Designing a minibinder against a DUF5648 domain-containing protein

The target is a DUF5648 domain-containing protein from Hypholoma sublateritium.

Target sequence: MSGLQSVPFLQLYNATEEDHFYTASQSEANDAINDHGYTAERSTCNIFTQQYAGTIPLYRLFNSVIVDHFYTTDTTQVSNAINDHQYSLEGISGYVYADASYSGSQPFYRMYSSAATDHYYTSDPTDRAIAINSDGYQDEGITAYVPPATASN

Starting binder sequence: QLLNDAEYEKKGKPVRNDMNVPLSKLREILESGATYPETQAYNAALLEELEELVKQQKKLEKLFPQPKTGTKKERAKRQEKQIKKYKAQQ

Predicted starting complex, target first:
């Protein structure tokens, strides 16, 4: 990761809607906090805002009926979300690696709770363990490999 | 909120990728923003799928507007059922 420019992948949570939302845009995060009932949480990773060698888009999708943000690099998952599950494609959250071969990258885990209708993402193995063992989330594996959080996260 | 087009152009490089830009901007980024051949090839294959997916997304949104009654799970389930029935007829 040395020499590459990454930013915090900001993590937000709406307790009323039970939705985790992630963005590299501070302005978008501020709008979510001020206007849409989100609270900032500790960010567990960074993300690239330009497409470096070996990186691929991380797509963001949103289902406004269940209020769920869904992130994936896999266009089959994008297609299924749109066609079968009423998600709308919102764009590219940033750029990430597809596998662990890139030095210094870390897993970005995905979990899902059907009770909350919520996809939850983290690179922190303690947060992941709590979600799976205590908070009713099911493990859905690794979505991507991401740059580590900076000290200021 | 995504950066507007003027802010995007002012930064002058694909250092940022704004999530809510129009599809035409996503195409521009994917076709011309990547500097590496491997990434360019991946992006080219992707564009065929994205255009069709966005068309289908817009079509489904018009045919099946969000239902307004019931819990959010009940609303989602009704809409899913309608879409499945529609797709079975195609």
């Amino acid at each position: 990761m040395s020499g590459l420019q990454s930013v915090p992948f900001l993590q937000l949570y709406n307790a009323t809607e039970e939705d985790h939302f992630y963005t590299a845009s501070q302005s978008e995060a501020n709008d979510a906090i001020n206007d849409h009932g989100y609270t900032a949480e500790r960010s567990t990773c960074n993300i690239f805002t330009q497409q470096y060698a070996g990186t691929i888009p991380l797509y963001r999708l949103f289902n406004s009926v269940i209020v769920d943000h869904f992130y994936t690099t896999d266009t089959t998952q994008v297609s299924n979300a749109i066609n079968d599950h009423q998600y709308s494609l919102e764009g590219i959250s940033g750029y990430v690696y597809a596998d662990a071969s890139y030095s210094g990258s870390q897993p970005f885990y995905r979990m899902y709770s059907s009770a909350a209708t919520d996809h939850y993402y983290t690179s922190d193995p303690t947060d992941r363990a709590i979600a799976i063992n205590s908070d009713g989330y099911q493990d859905e594996g690794i979505t991507a490999y991401v740059p580590p959080a900076t000290a200021s996260n | 909120q995504l950066l507007n087009d003027a802010e995007y152009e002012k930064k002058g490089k694909p250092v940022r990728n704004d999530m809510n830009v129009p599809l035409s901007k996503l195409r521009e980024i994917l076709e011309s923003g990547a500097t590496y051949p491997e990434t360019q090839a991946y992006n080219a294959a992707l564009l065929e799928e994205l255009e069709e997916l966005v068309k289908q997304q817009k079509k489904l949104e018009k045919l099946f507007p969000q239902p307004k009654t019931g819990t959010k799970k009940e609303r989602a389930k009704r809409q899913e059922k309608q879409i499945k029935k529609y797709k079975a007829q195609q």

Every structure, gain, loss and neutral effect described here is a computational estimate, and none was measured.

The first design was Val15Ile + Tyr42Met + Glu61Ala. Binder Val15 grazed the target's Thr49, while in helix 3 Tyr42 packed against target Ile56 and Pro57 and Glu61 hydrogen-bonded to target Ser88. Our model suggested that the substitutions made little difference to recognition, so the starting binder remained the current lead. In a shifted pose, Met42 kept only Ile56, Ala61 had no steady partner, and Ile15 brushed target Glu28 and Glu90. Gains elsewhere, including a hydrogen bond from binder Gln56 to target Asn83, may have offset the losses.

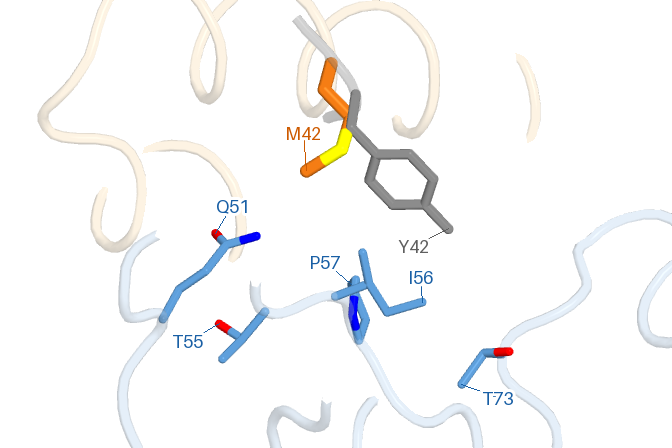
Tyr42Met near target Ile56 and Pro57, with the old side chain in gray, the new one in orange and target residues in blue. Each close-up shows one of several predicted models, with close polar atoms joined by dashes; the text counts only contacts that most of the models share.

Gln57Leu changed a helix 3 residue that packed against target Ser88 and hydrogen-bonded to the backbone of Leu89. Relative to the current lead, it seemed to strongly disfavor complex formation in the model and was dropped. No reliable pose emerged. A leucine side chain cannot form hydrogen bonds, so the glutamine's link to the target strand was probably important.

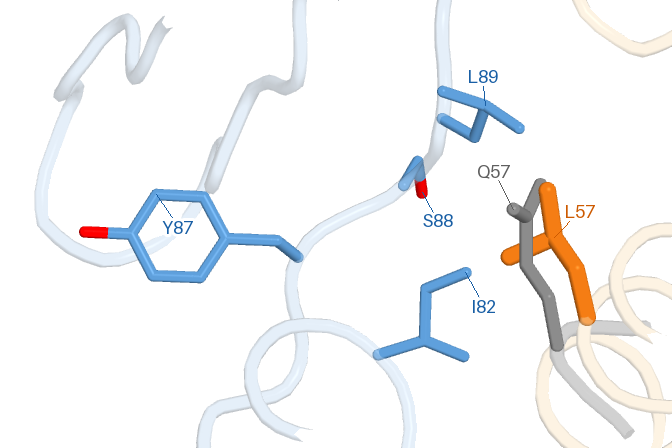
Gln57Leu with target Ile82, Tyr87, Ser88 and Leu89.

Asn17Lys + Ile29Ser altered a loop residue with no steady target contact and a helix 2 residue that only skimmed target Tyr95. The predicted interaction benefited, and this design became the current lead. Neither position gained a contact, so the cause is unclear. The pose did shift, bringing binder Leu46, Glu49 and Leu60 against target Pro57, Thr75 and Asn83, respectively.

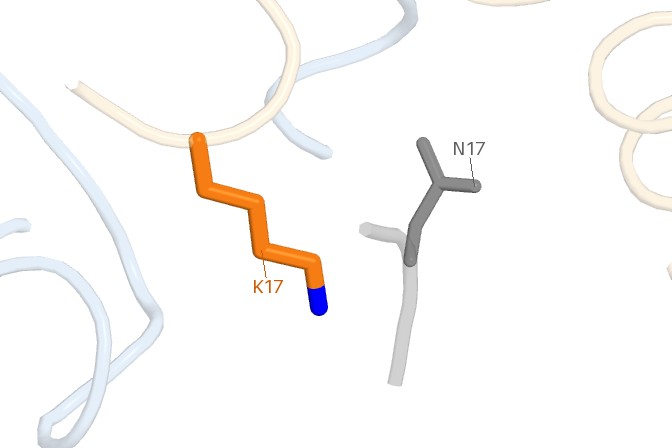
Asn17Lys, with the old binder laid onto the new pose and no target residue close enough to draw.

Leu53Tyr replaced a helix 3 leucine that rested on Val78 and Ser79 in a target helix. The substitution appeared unfavorable to predicted binding and was set aside. The model could not place the binder with confidence. Tyrosine's long, rigid ring may be too bulky for a spot where the helices meet.

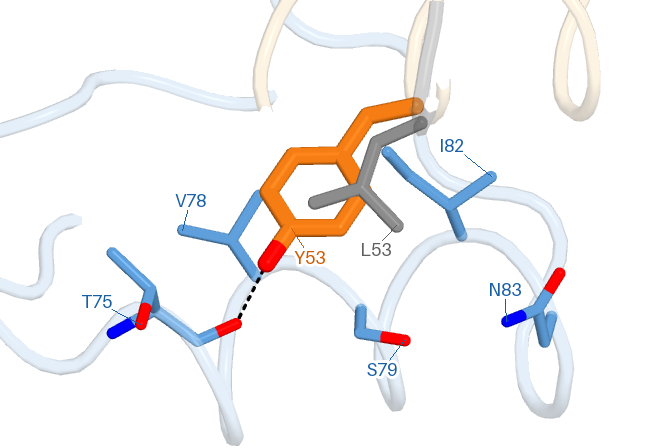
Leu53Tyr with target Thr75, Val78, Ser79, Ile82 and Asn83.

Val21Ala trimmed a loop residue that packed against target Gly91. With it in place, the binder was predicted to outbind the current lead, and it took over. Ala21 formed a backbone-to-backbone hydrogen bond with target Glu90, perhaps because the smaller side chain let the loop approach the strand. As the pose shifted, binder Arg16 reached target Phe62 and binder Lys17 formed a salt bridge with target Asp31, although binder Leu60 lost target Asn83.

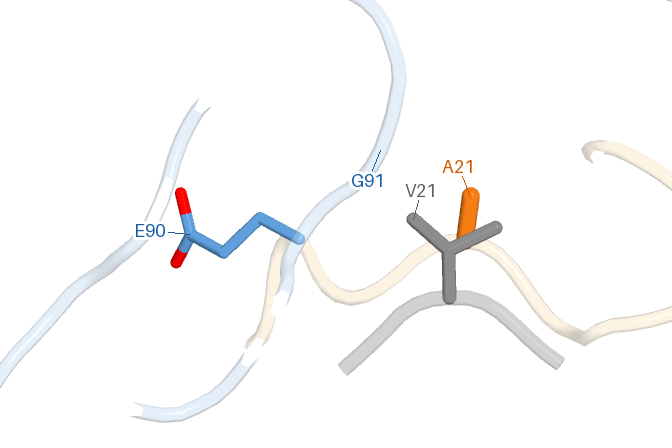
Val21Ala beside target Glu90 and Gly91.

Leu30Asp put a charge in helix 2, where the leucine packed against target Ile92. The variant was expected to lose much of its affinity and was discarded. Asp30 found no steady partner, and the binder moved, giving up the new Arg16 and Lys17 contacts. A short carboxylate is costly to strip of water and probably suited this hydrophobic patch poorly.

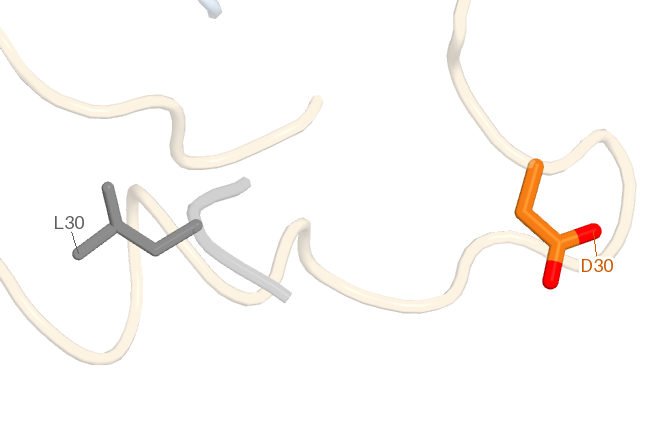
Leu30Asp, with the old binder overlaid on the new pose and no target residue within drawing range.

Next came Lys13Asn + Val15Leu, both in a binder loop. Lys13 lightly touched target Asp35, while Val15 packed against target Val67 and hydrogen-bonded through its backbone to target His36. Our model suggested that the pair greatly hindered recognition, and the current lead stayed. The binder adopted a different pose in which neither new residue held a contact. The loop may have been sensitive to side-chain shape, but the two effects could not be separated.

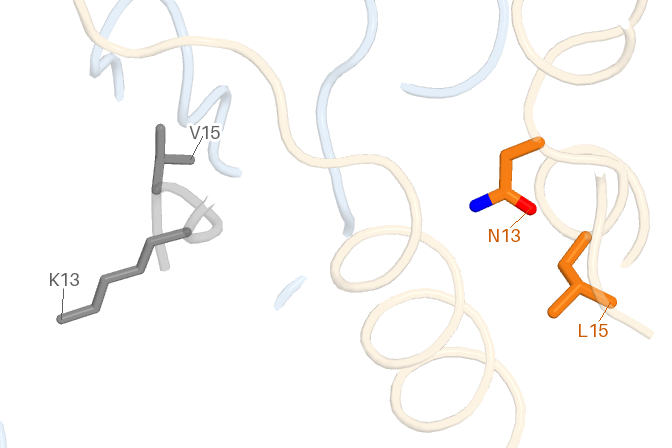
Val15Leu and Lys13Asn, with the old binder laid onto the new pose and no target residue near enough to show.

Tyr36Asp + Phe64Leu exchanged two aromatic loop residues. Tyr36 packed against target Ala53, and Phe64 had no steady partner. Relative to the current lead, the pair seemed to strongly favor complex formation in the model and was carried forward. Asp36 made no steady contact, but the backbone of Leu64 hydrogen-bonded to target Gln86. Binder Gln66, Lys72 and Gln79 gained contacts with target Val65, Ala116 and Asn63, respectively, while binder residues 15 to 17 lost contacts with target His36 and Asp31. Better seating of helix 4 and the loop before it is a plausible reason, though neither substitution can be credited alone.

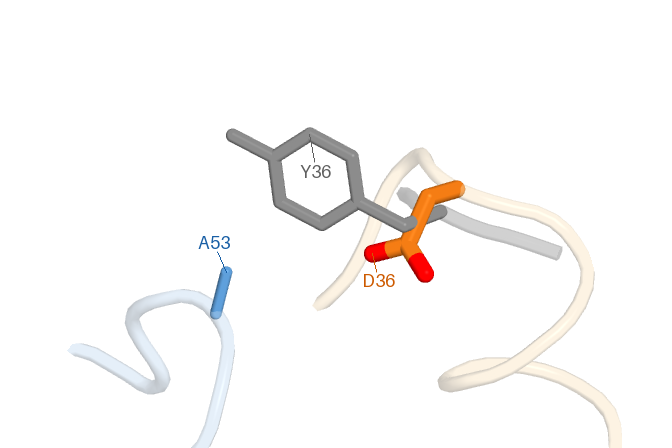
Tyr36Asp next to target Ala53.

In Val15Tyr + Glu61Asn + Lys72Leu, the old valine grazed target His36 and the glutamate hydrogen-bonded to target Ser88. Lys72, in helix 4, packed against target Ile66 and hydrogen-bonded to target Thr117 and the backbones of Glu17, Ile66 and Ala116. The modelled interaction suffered, and the design was not kept. In a shifted pose, Tyr15 had no steady contact, Asn61 bonded to target Gln86 and Ser88, and Leu72 merely packed against target Thr117. Losing the lysine's amino group, a good donor to backbone carbonyls, is the likeliest explanation.

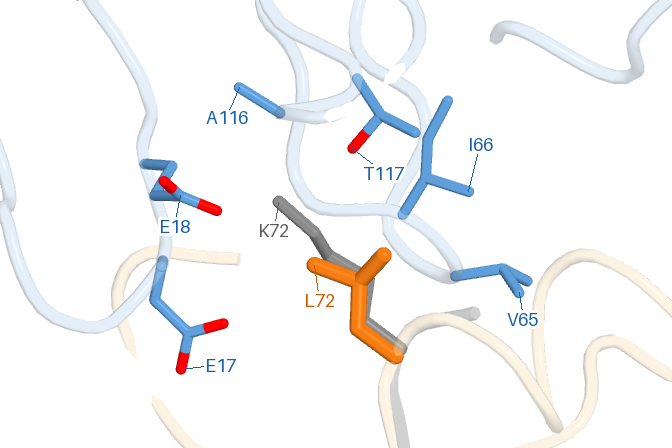
Lys72Leu with target Glu17, Glu18, Val65, Ile66, Ala116 and Thr117.

Pro22Val + Glu61Gln replaced a loop proline lying against target Glu90 and the glutamate bonded to target Ser88. The combination appeared highly unfavorable to predicted binding and was dropped. Gln61 preserved the hydrogen bond, but Val22 lost contact, and the shifted pose pulled binder Leu26 and Leu30 off target Ile92. The rigid proline may have helped position helix 2, although it was never changed alone.

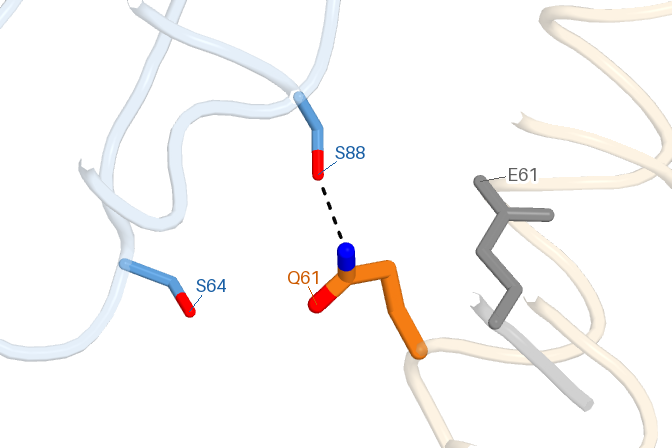
Glu61Gln with target Ser64 and Ser88, the old binder laid onto the new pose.

Leu26Tyr + Leu64Ile + Gln66His followed. Leu26, in helix 2, packed against target Leu89, Gly91 and Ile92, while the backbone of Leu64 bonded to target Gln86 and Gln66 leaned on target Val65. With these substitutions, the binder was predicted to fall far short of the current lead, which stayed. The pose shifted, Tyr26 lost target Leu89, and Ile64 traded its hydrogen bond for packing. His66 kept target Val65 and added a bond to Ser64. Ring bulk at 26 or branching near the backbone at 64 could have been responsible.

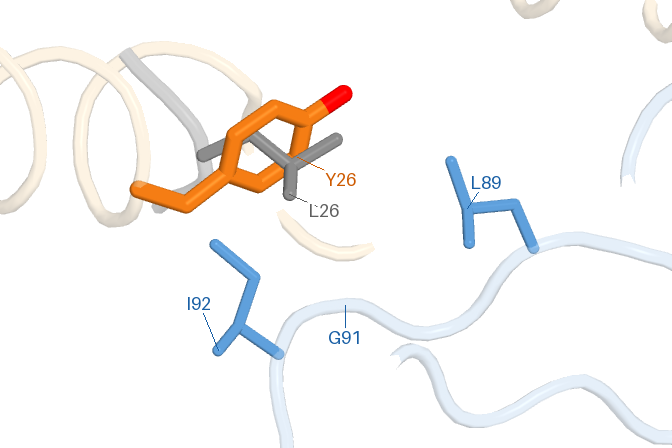
Leu26Tyr against target Leu89, Gly91 and Ile92.

Gln79Asp changed a helix 4 residue that hydrogen-bonded to target Asn63 and Gln86 and packed against Val65. The variant was expected to lose a great deal of affinity and was rejected. Asp79 retained only the packing. Aspartate is shorter and lacks glutamine's hydrogen-bond donor, which probably left it unable to bridge those target residues.

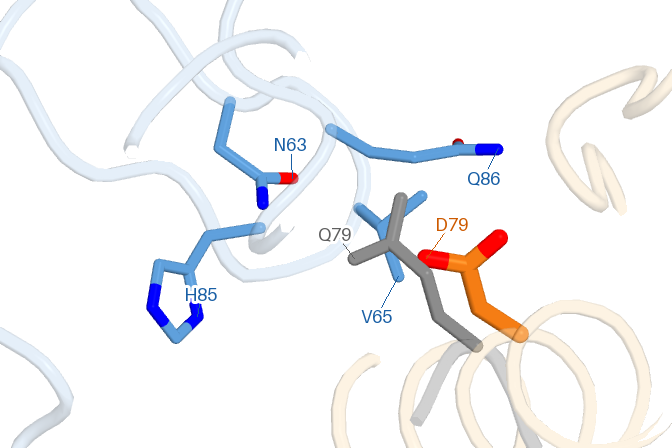
Gln79Asp with target Asn63, Val65, His85 and Gln86.

Ala34Pro + Leu46Val + Leu53Ile involved a loop alanine without steady contacts and two helix 3 leucines, Leu46 on target Pro57 and Leu53 on target Val78 and Ser79. Our model suggested that the set enhanced recognition, and it became the current lead. Pro34 packed against target Gln51, Tyr52 and Ala53, Val46 against target Thr75, and Ile53 kept the leucine's partners. Binder Asp36 reached target Ala53, while binder Thr39 and Ala21 bonded to the backbones of target Gly54 and Leu89. The proline's new foothold may have helped, but its share is unknown.

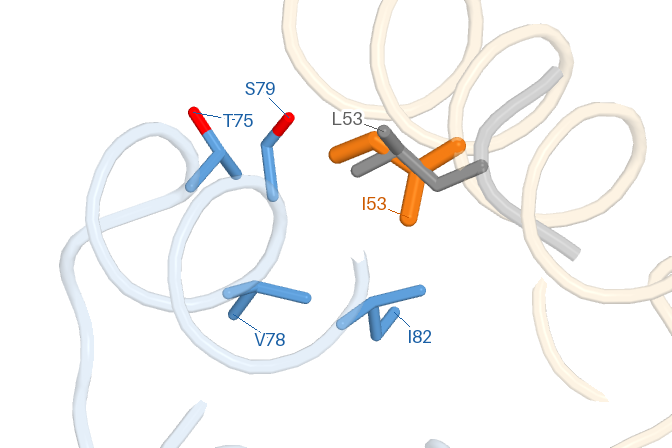
Leu53Ile with target Thr75, Val78, Ser79 and Ile82.

Glu49Leu + Lys87His replaced a helix 3 glutamate hydrogen-bonded to target Thr75 and a helix 4 lysine salt-bridged to target Asp84. Relative to the current lead, the pair seemed to leave modelled complex formation about the same and was not adopted. In a shifted pose, Leu49 only brushed Thr75, while His87 packed against target Asn83 and bonded to its backbone. New contacts around Asn83 may have compensated for the lost polar pairs.

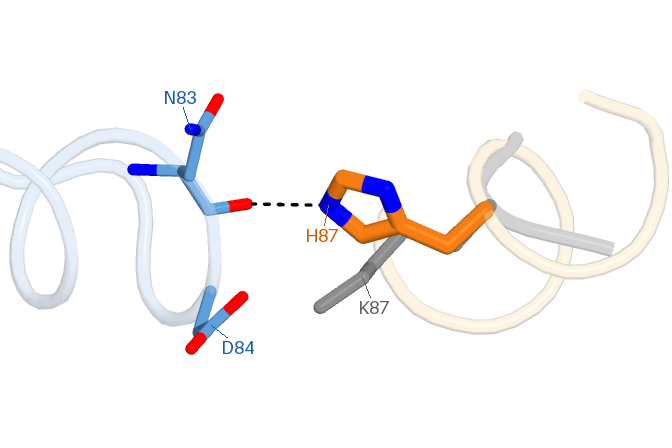
Lys87His beside target Asn83 and Asp84.

Asp5Arg reversed a charge in helix 1, at a position with no steady target contact. The predicted interaction was essentially unaffected, so the current lead stayed. Arg5 skimmed target Phe21, Ala32 and His36, and binder Ala21 lost its backbone bond to target Leu89. Such glancing contacts probably added little.

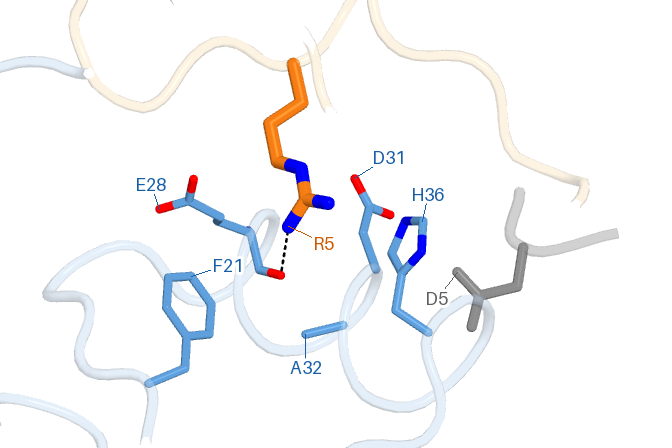
Asp5Arg near target Phe21, Glu28, Asp31, Ala32 and His36, with the old binder laid onto the new pose.

Leu30Phe enlarged the helix 2 residue packed against target Ile92. It appeared inconsequential for predicted binding and was not carried forward. Phe30 instead lay against target Gln51, Pro57 and Tyr95, but the accompanying shift broke contacts made by binder Ala21, Asp36 and Thr39. Unlike aspartate, the ring offered hydrophobic packing, apparently enough to balance those losses.

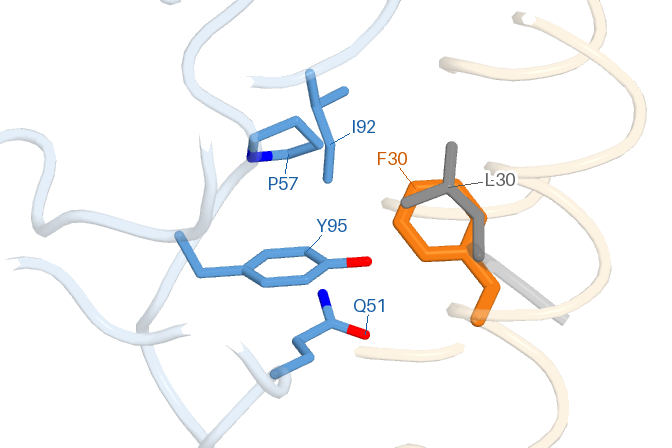
Leu30Phe with target Gln51, Pro57, Ile92 and Tyr95.

Asn20Gln lengthened a loop residue that grazed target Ser88 and Leu89. With it in place, the binder was predicted to roughly match the current lead, which was retained. Gln20 packed against target Ser88, but that contact was evidently too modest to matter.

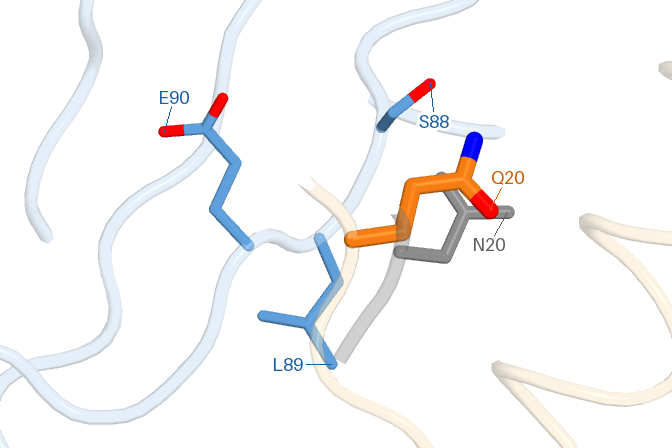
Asn20Gln with target Ser88, Leu89 and Glu90.

The best design overall therefore carried Asn17Lys + Val21Ala + Ile29Ser + Ala34Pro + Tyr36Asp + Leu46Val + Leu53Ile + Phe64Leu. It was predicted to bind far better than the starting binder, with a confidently modelled interface.

Final binder sequence: QLLNDAEYEKKGKPVRKDMNAPLSKLRESLESGPTDPETQAYNAAVLEELEEIVKQQKKLEKLLPQPKTGTKKERAKRQEKQIKKYKAQQ

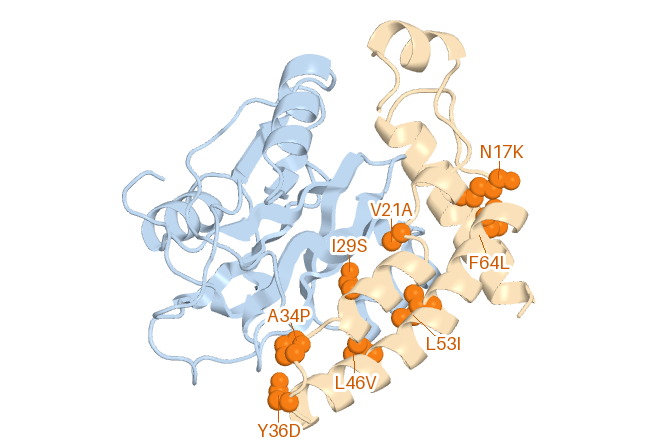
The final complex, with the target in pale blue, the binder in pale orange and side chains that differ from the start as orange spheres.

For this target, the predictions favored hydrophobic packing from helices 2 and 3, supported by well-placed hydrogen bonds. Binder Leu26 and Leu30 covered target Ile92, and position 30 tolerated phenylalanine but not aspartate. Along helix 3, Tyr42, Val46, Leu50 and Ile53 met target Ile56, Thr75, Tyr59 and the Val78 and Ser79 pair, respectively. Position 53 suited leucine or isoleucine rather than tyrosine.

The clearest polar preferences were glutamine at binder 57, bonding to the backbone of target Leu89, and glutamine at binder 79, reaching target Asn63 and Gln86. Alanine was favored over valine at binder 21, beside the target strand. Binder Lys72, Pro22, Pro34, Asp36 and Leu64 also looked worth keeping, though that evidence came only from combined substitutions. Positions 5 and 20 accepted the changes tried, as did 49 and 87 together. Above all, the predictions argued against placing a carboxylate on the Ile92 patch, crowding position 53, or exchanging either key glutamine for a side chain that cannot donate a hydrogen bond.